User: Which surface of the Ostreococcus large ribosomal subunit protein uL30m does this nanobody cover?

Target: MSHLLVTLRRGTAGKPKTILQTLSALGLRKTRDARIVPNDAGARGKLNQVKHLVSVETLEDAERRVEALAKKRALRTPIVSEH

Starting nanobody: QVQLQESGGGLVQAGGSLRLSCAASGTLSRVLSEGWYRQAPGKERELVAGIISGEYLKYADSVKGRFTISRDNAKNTVYLQMNSLKPEDTAVYYCAVLSLDYSRGRRLYRYWGQGTQVTVSS

The predicted pose of the binder on its target:
């Protein structure tokens, strides 16, 4: 089962109730909130309703992105510690 | 500051069992995934078991039915129960957490422990 990382990118002020309900069902309340959801038809249906407000990537892509950024920082600075 | 500390590794005979623990110190804002990875000499690090969003469990095919991942929320500790151990399970085991850190710009961070050696003799 693959999973998706969903991040709320835009504010919710003034959005229709149906959009707010979909975001609440996804657990997204504030900008930059992120949740992992299963990549299934139900989740994709919800994400389609709010695609203009969220970014979506596979969990694997998100993990690769975070690892690549950490590696790049290590090459540019002598010592980088993830505290 | 977040630190992950593994414990429970050691030397065990084939067929035996070990339980690994991963305790987190410091503040983790929102844990998105957590789990155990292993790396044997000359091989790349691989996922062994993970907990996604605190509810979805994932296991490598090679450990299904033998290993169980679990979490104690009160102790902020993740466990890996390893049964029916085989020599090919020999590796350094690492715990890792992917977290959304509210205090650091709501950016994603991946934290790693220092590793614990598991050696399974035949």

Advisor: It covers the target's strand residues H3 and R32 to P38, and a helical face bearing L59, E63, V66 and E67. All structures and binding changes here come from a model's predictions, not from measurements. Numbering runs sequentially along each chain, without an antibody scheme. Each design is compared with the parent, the best binder so far.

User: True or false: the CDR3 variant R106N, L108E, Y111N binds less tightly than the parent.

Advisor: True; predicted binding is far weaker. In the parent, R106 hydrogen-bonds to the backbone of target T31, L108 rests against target V66, and Y111 has no steady contact. The variant has no reliable pose, and the substitutions cannot be blamed individually.

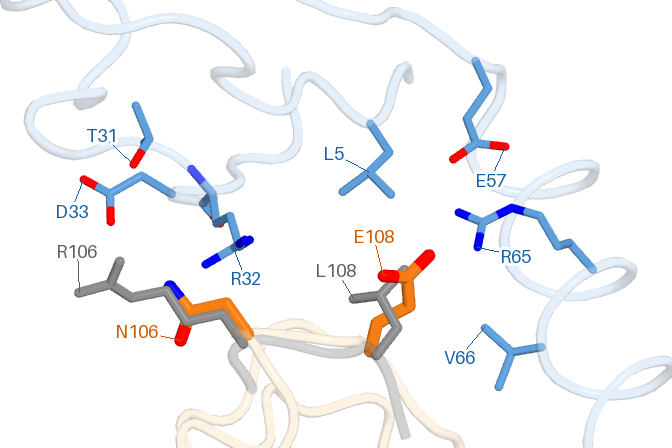
R106N and L108E overlaid on the parent's pose near target T31, R32 and V66, with old side chains gray, new ones orange and target residues blue. Throughout, dashed lines are the polar contacts of just the one model drawn; only those that persist from model to model count as bonds in the text.

User: Is it correct that K58D in CDR2, with Y102M and L108Y in CDR3, outperforms the parent?

Advisor: Incorrect; it is predicted to do far worse, with no dependable placement. K58 has no steady contact and Y102 only grazes target D33, so replacing L108 beside target V66 is a plausible but unisolated cause.

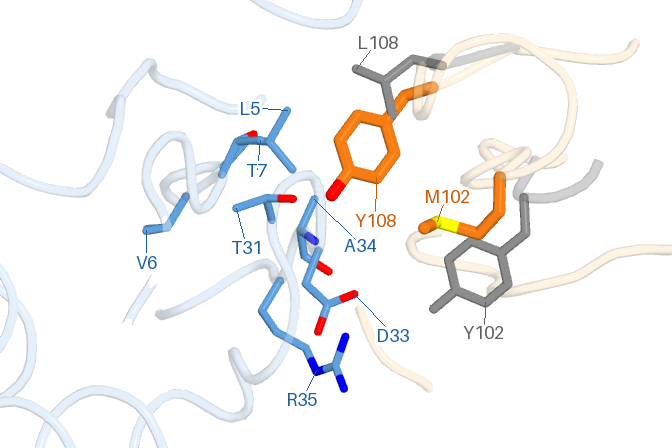
L108Y and Y102M overlaid on the parent's pose near target L5, D33 and R35.

User: How do I52S, L100F and Y111P together alter the interaction?

Advisor: The modelled interaction is greatly diminished, and the pose is uncertain. The parent's I52, in CDR2, touches target H3, I36 and L59, while L100, in CDR3, meets target D33 and A34. Serine offers less nonpolar surface, phenylalanine adds bulk and proline constrains the backbone; any could matter.

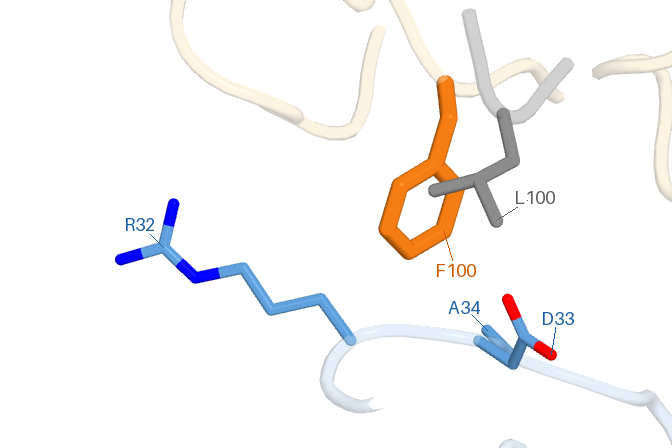
L100F with target R32, D33 and A34.

User: Should I prioritize Y56H in CDR2?

Advisor: No particular reason; predicted binding is about the same. Tyrosine lies against target H3 and P38, whereas histidine merely brushes H3, so those contacts seem to contribute little. The parent stays.

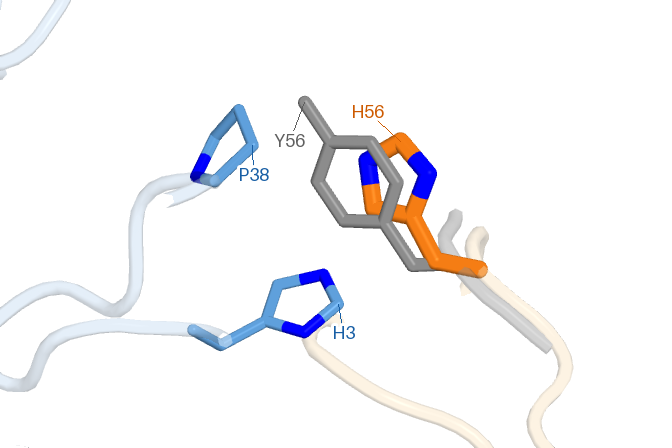
Y56H with target H3 and P38.

User: Classify Y56W with L98I and Y111I as affinity-enhancing, affinity-reducing or neutral.

Advisor: Strongly affinity-reducing in the prediction. The design enlarges the ring beside target H3 and P38 and changes the branching of CDR3's L98, which touches target V66. Without a trustworthy pose, contacts cannot explain the loss.

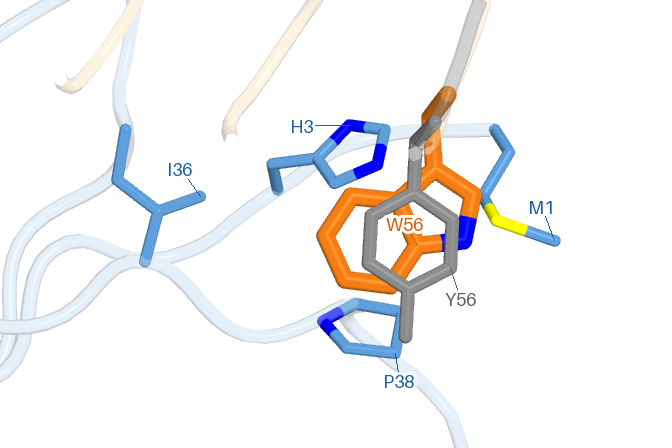
Y56W with target H3, I36 and P38.

User: True or false: L108Y alone binds less tightly than the parent.

Advisor: True, and by a large predicted margin. Exchanging the leucine against target V66 for a bigger, hydroxyl-bearing ring is enough to leave the pose unresolved. This substitution could therefore account for the earlier result with K58D and Y102M.

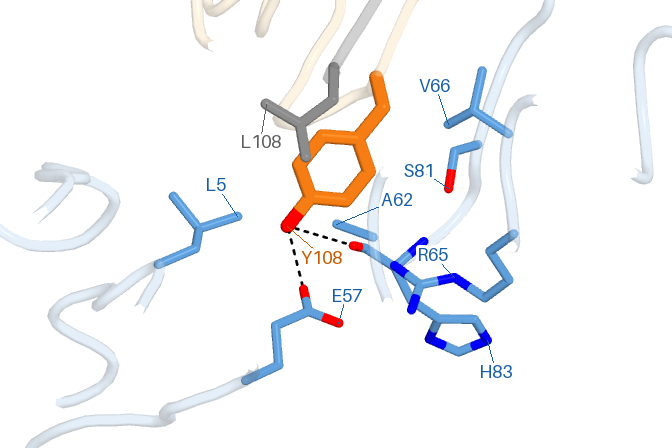
L108Y with target L5, R65 and V66.

User: Is it correct that L108K outperforms the parent?

Advisor: Incorrect; it falls far behind in the model, again without a settled pose. Lysine brings charge to the nonpolar contact with target V66. Together with the tyrosine result, this suggests the site prefers leucine's shape and hydrophobicity.

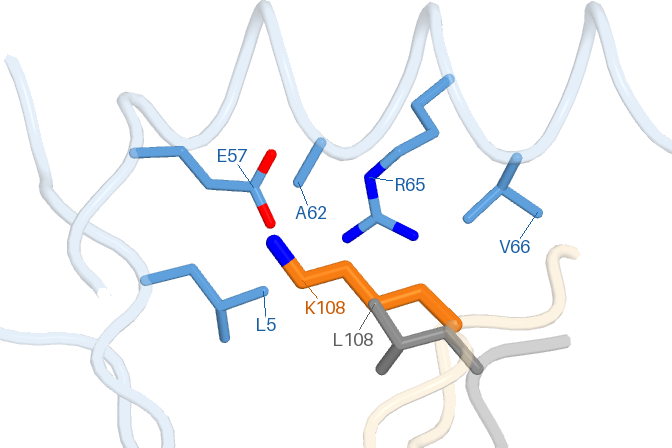
L108K overlaid on the parent's pose near target L5, R65 and V66.

User: How does S53T in CDR2 alter the interaction?

Advisor: It leaves the predicted strength essentially unaltered. Serine hydrogen-bonds to the backbone of target I36, while threonine, with its extra methyl, nestles against that residue instead. The trade appears even, and the parent is kept.

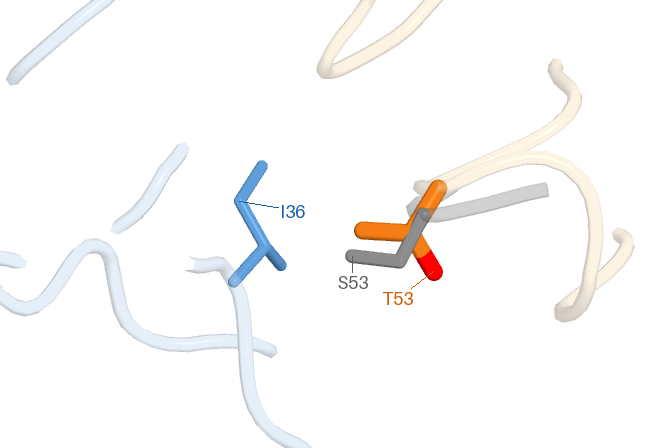
S53T with target I36.

User: Should I prioritize S53I with L100E and L108I?

Advisor: No; predicted binding falls sharply, and no convincing pose emerges. The design removes the hydroxyl that bonds to target I36, puts an acid near target D33 and reshapes the side chain against target V66. Their separate effects are unknown.

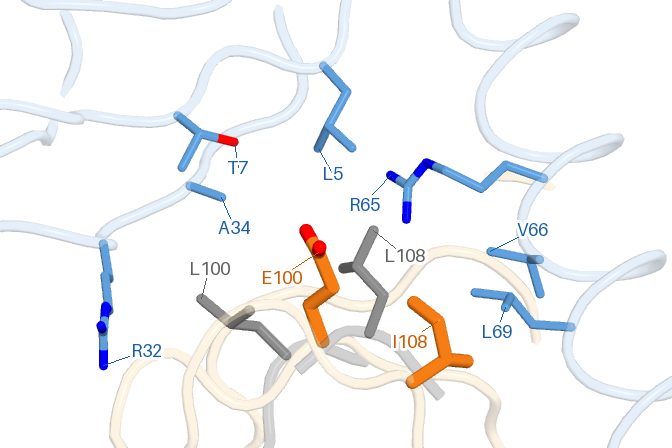
L108I and L100E with target R32, A34 and V66.

User: How would you classify R30I in CDR1, with S99A and R110K in CDR3?

Advisor: Strongly affinity-enhancing, by prediction, and it becomes the parent. Binder R30 sits against the like-charged target R35; isoleucine barely reaches it and plausibly relieves repulsion. K110 forms a salt bridge with target E63, where arginine pairs with E67. Position 99 has no steady contact either way, and binder L108 gains target L5. No single substitution can take the credit.

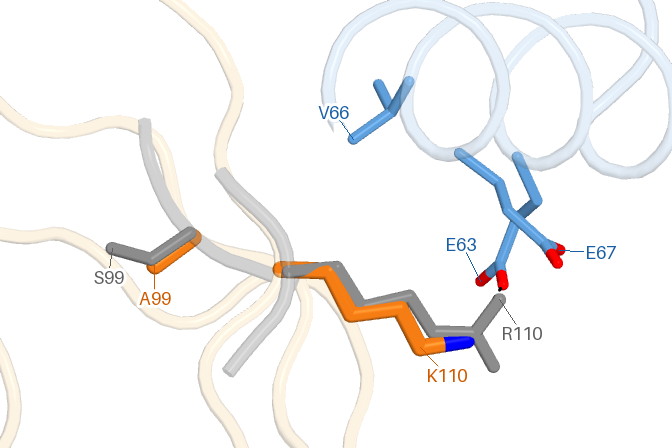
R110K and S99A with target E63, V66 and E67.

User: True or false: adding R106K weakens binding.

Advisor: False; predicted binding is roughly equal. Both side chains hydrogen-bond to the backbone of target T31. Lysine moves away from the like-charged target K30, lies along R32 and D33, and forms a salt bridge with D33, yet brings no clear gain. R106 stays.

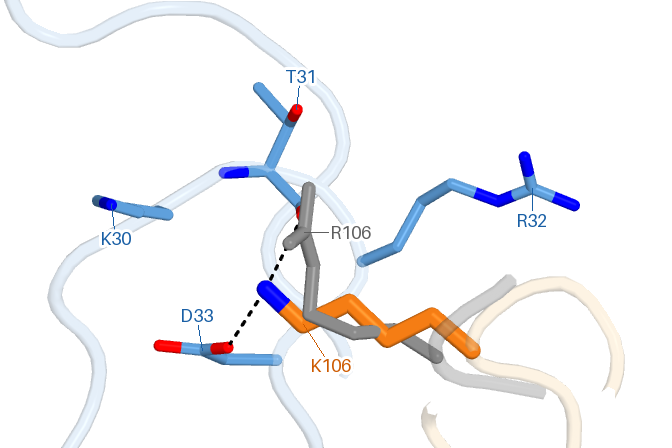
R106K with target K30, T31, R32 and D33.

User: Is it correct that L98F outperforms the parent?

Advisor: Correct; it is predicted to bind better and is carried forward. Leucine reaches only target V66, whereas phenylalanine also meets L5, L59, A62 and E63, probably filling a largely nonpolar hollow. The gain comes despite losses in CDR2: I52 leaves target I36, Y56 leaves P38, and S53 trades its hydrogen bond to I36 for packing.

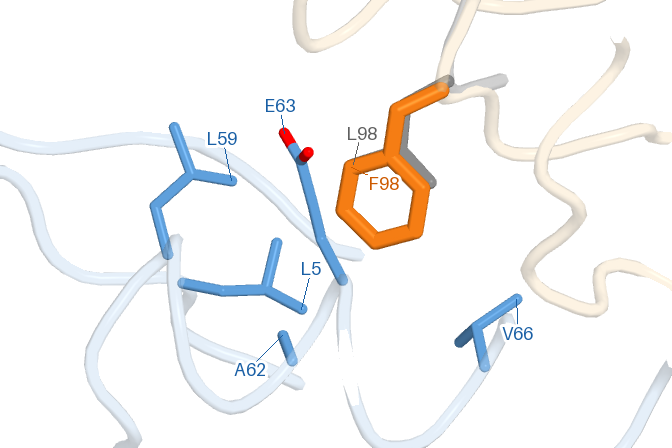
L98F with target L5, L59, A62, E63 and V66.

User: How does L100N alter the interaction?

Advisor: The modelled interaction is enhanced, making this the new parent. Leucine simply touches target D33. Asparagine lies against D33 and A34 and hydrogen-bonds to R35 and to the backbone of R32 and A34. A small, neutral amide seems well matched to this strand's polar groups. Binder Y102 also gains a hydrogen bond to D33, while binder I30 and L32 settle against R35.

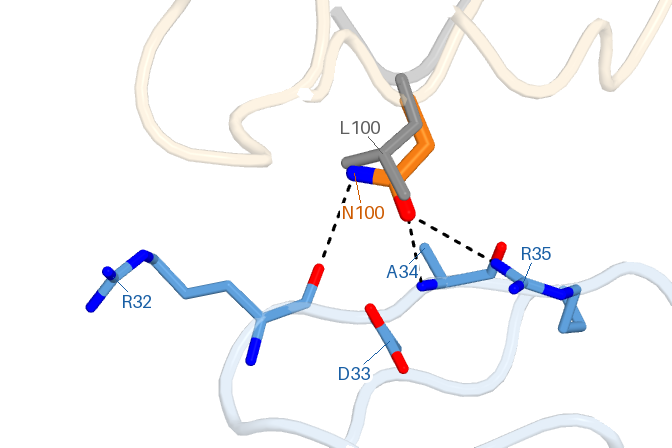
L100N with target R32, D33, A34 and R35.

User: Should I prioritize I30V?

Advisor: No particular reason; expected binding hardly changes. Both residues lean on target R35, so isoleucine's extra carbon appears dispensable. The parent keeps I30.

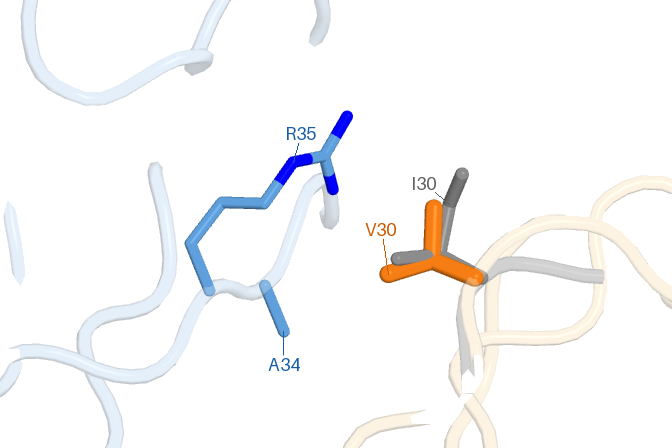
I30V with target A34 and R35.

User: Classify S33G in CDR1, combined with Y56R and F98L.

Advisor: Strongly affinity-reducing in the model. Glycine loses the parent's hydrogen bond to target E63, R56 contacts P38 instead of H3, and L98 retains only V66. CDR2 regains contacts with target I36, but binder L32 loses L5 and I52 loses L59. Removing the phenylalanine probably contributes, given its earlier benefit alone.

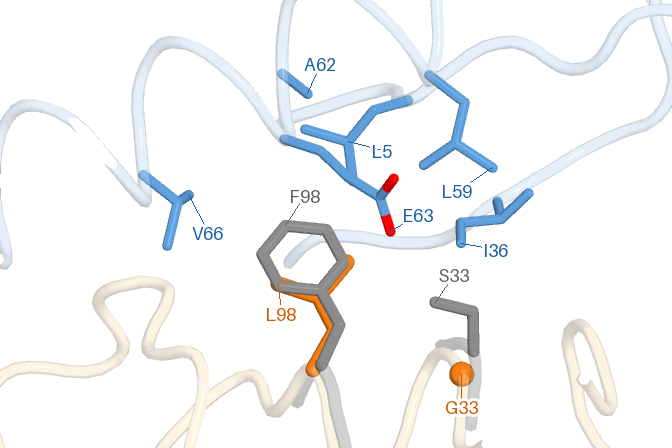
F98L and S33G with target L5, L59, E63 and V66.

User: True or false: I30Q with R106Y and CDR3's Y109L binds less tightly than the parent.

Advisor: True; predicted binding drops steeply. In this parent, R106 bonds to the backbone of target T31 and forms a salt bridge with D33; tyrosine loses both and touches only R32. Q30 swaps contact with target R35 for a hydrogen bond to A34's backbone, which binder N100 loses. F98 also loses target L5, while position 109 skims V66 either way. The lost charge is a reasonable suspect, but is not isolated.

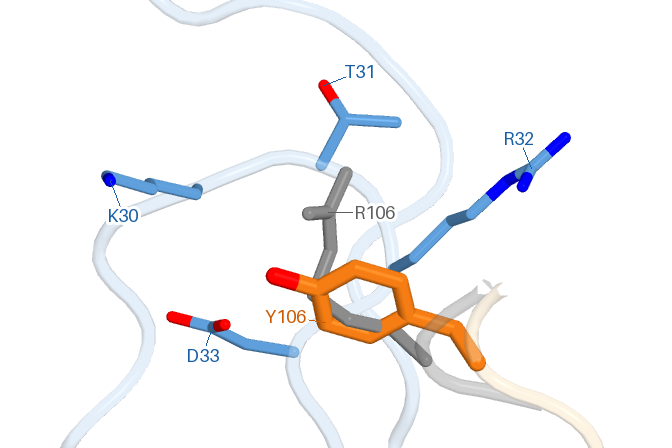
R106Y with target K30, T31, R32 and D33.

User: Which design is best overall?

Advisor: The one carrying R30I, L98F, S99A, L100N and R110K. It is predicted to bind far better than the start, with a confidently modelled interface.

Final nanobody: QVQLQESGGGLVQAGGSLRLSCAASGTLSIVLSEGWYRQAPGKERELVAGIISGEYLKYADSVKGRFTISRDNAKNTVYLQMNSLKPEDTAVYYCAVFANDYSRGRRLYKYWGQGTQVTVSS

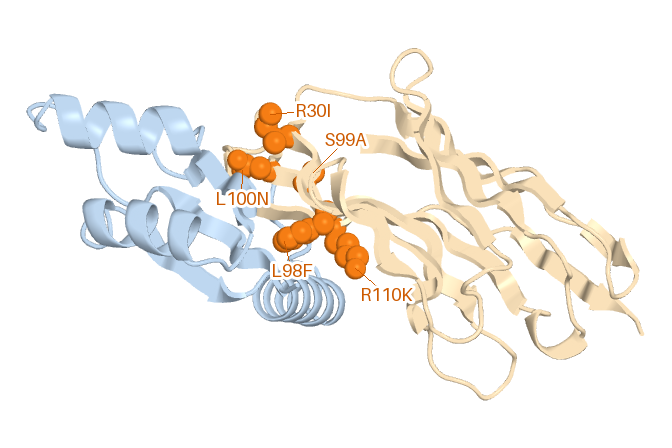
The final complex, with the target pale blue, the binder pale orange and side chains that differ from the start as orange spheres.

User: What does this target want from a binder?

Advisor: The predictions favor nonpolar packing around target L5, L59 and V66, with phenylalanine at binder position 98 and leucine at 108. Along target R32 to R35, they favor hydrogen bonding from N100, supported by Y102. These choices at 98, 100 and 108 have the clearest evidence, from single substitutions.

The preferred designs also have a small hydrophobic residue at binder position 30, arginine or lysine at 106 near target D33, and K110 facing target E63 and E67, with binder S33 bonding to E63. Position 53 tolerates threonine, and 56 histidine.

The predictions argue against tyrosine or lysine at 108 and, less directly, against a positive charge at 30 beside target R35 or losing the one at 106.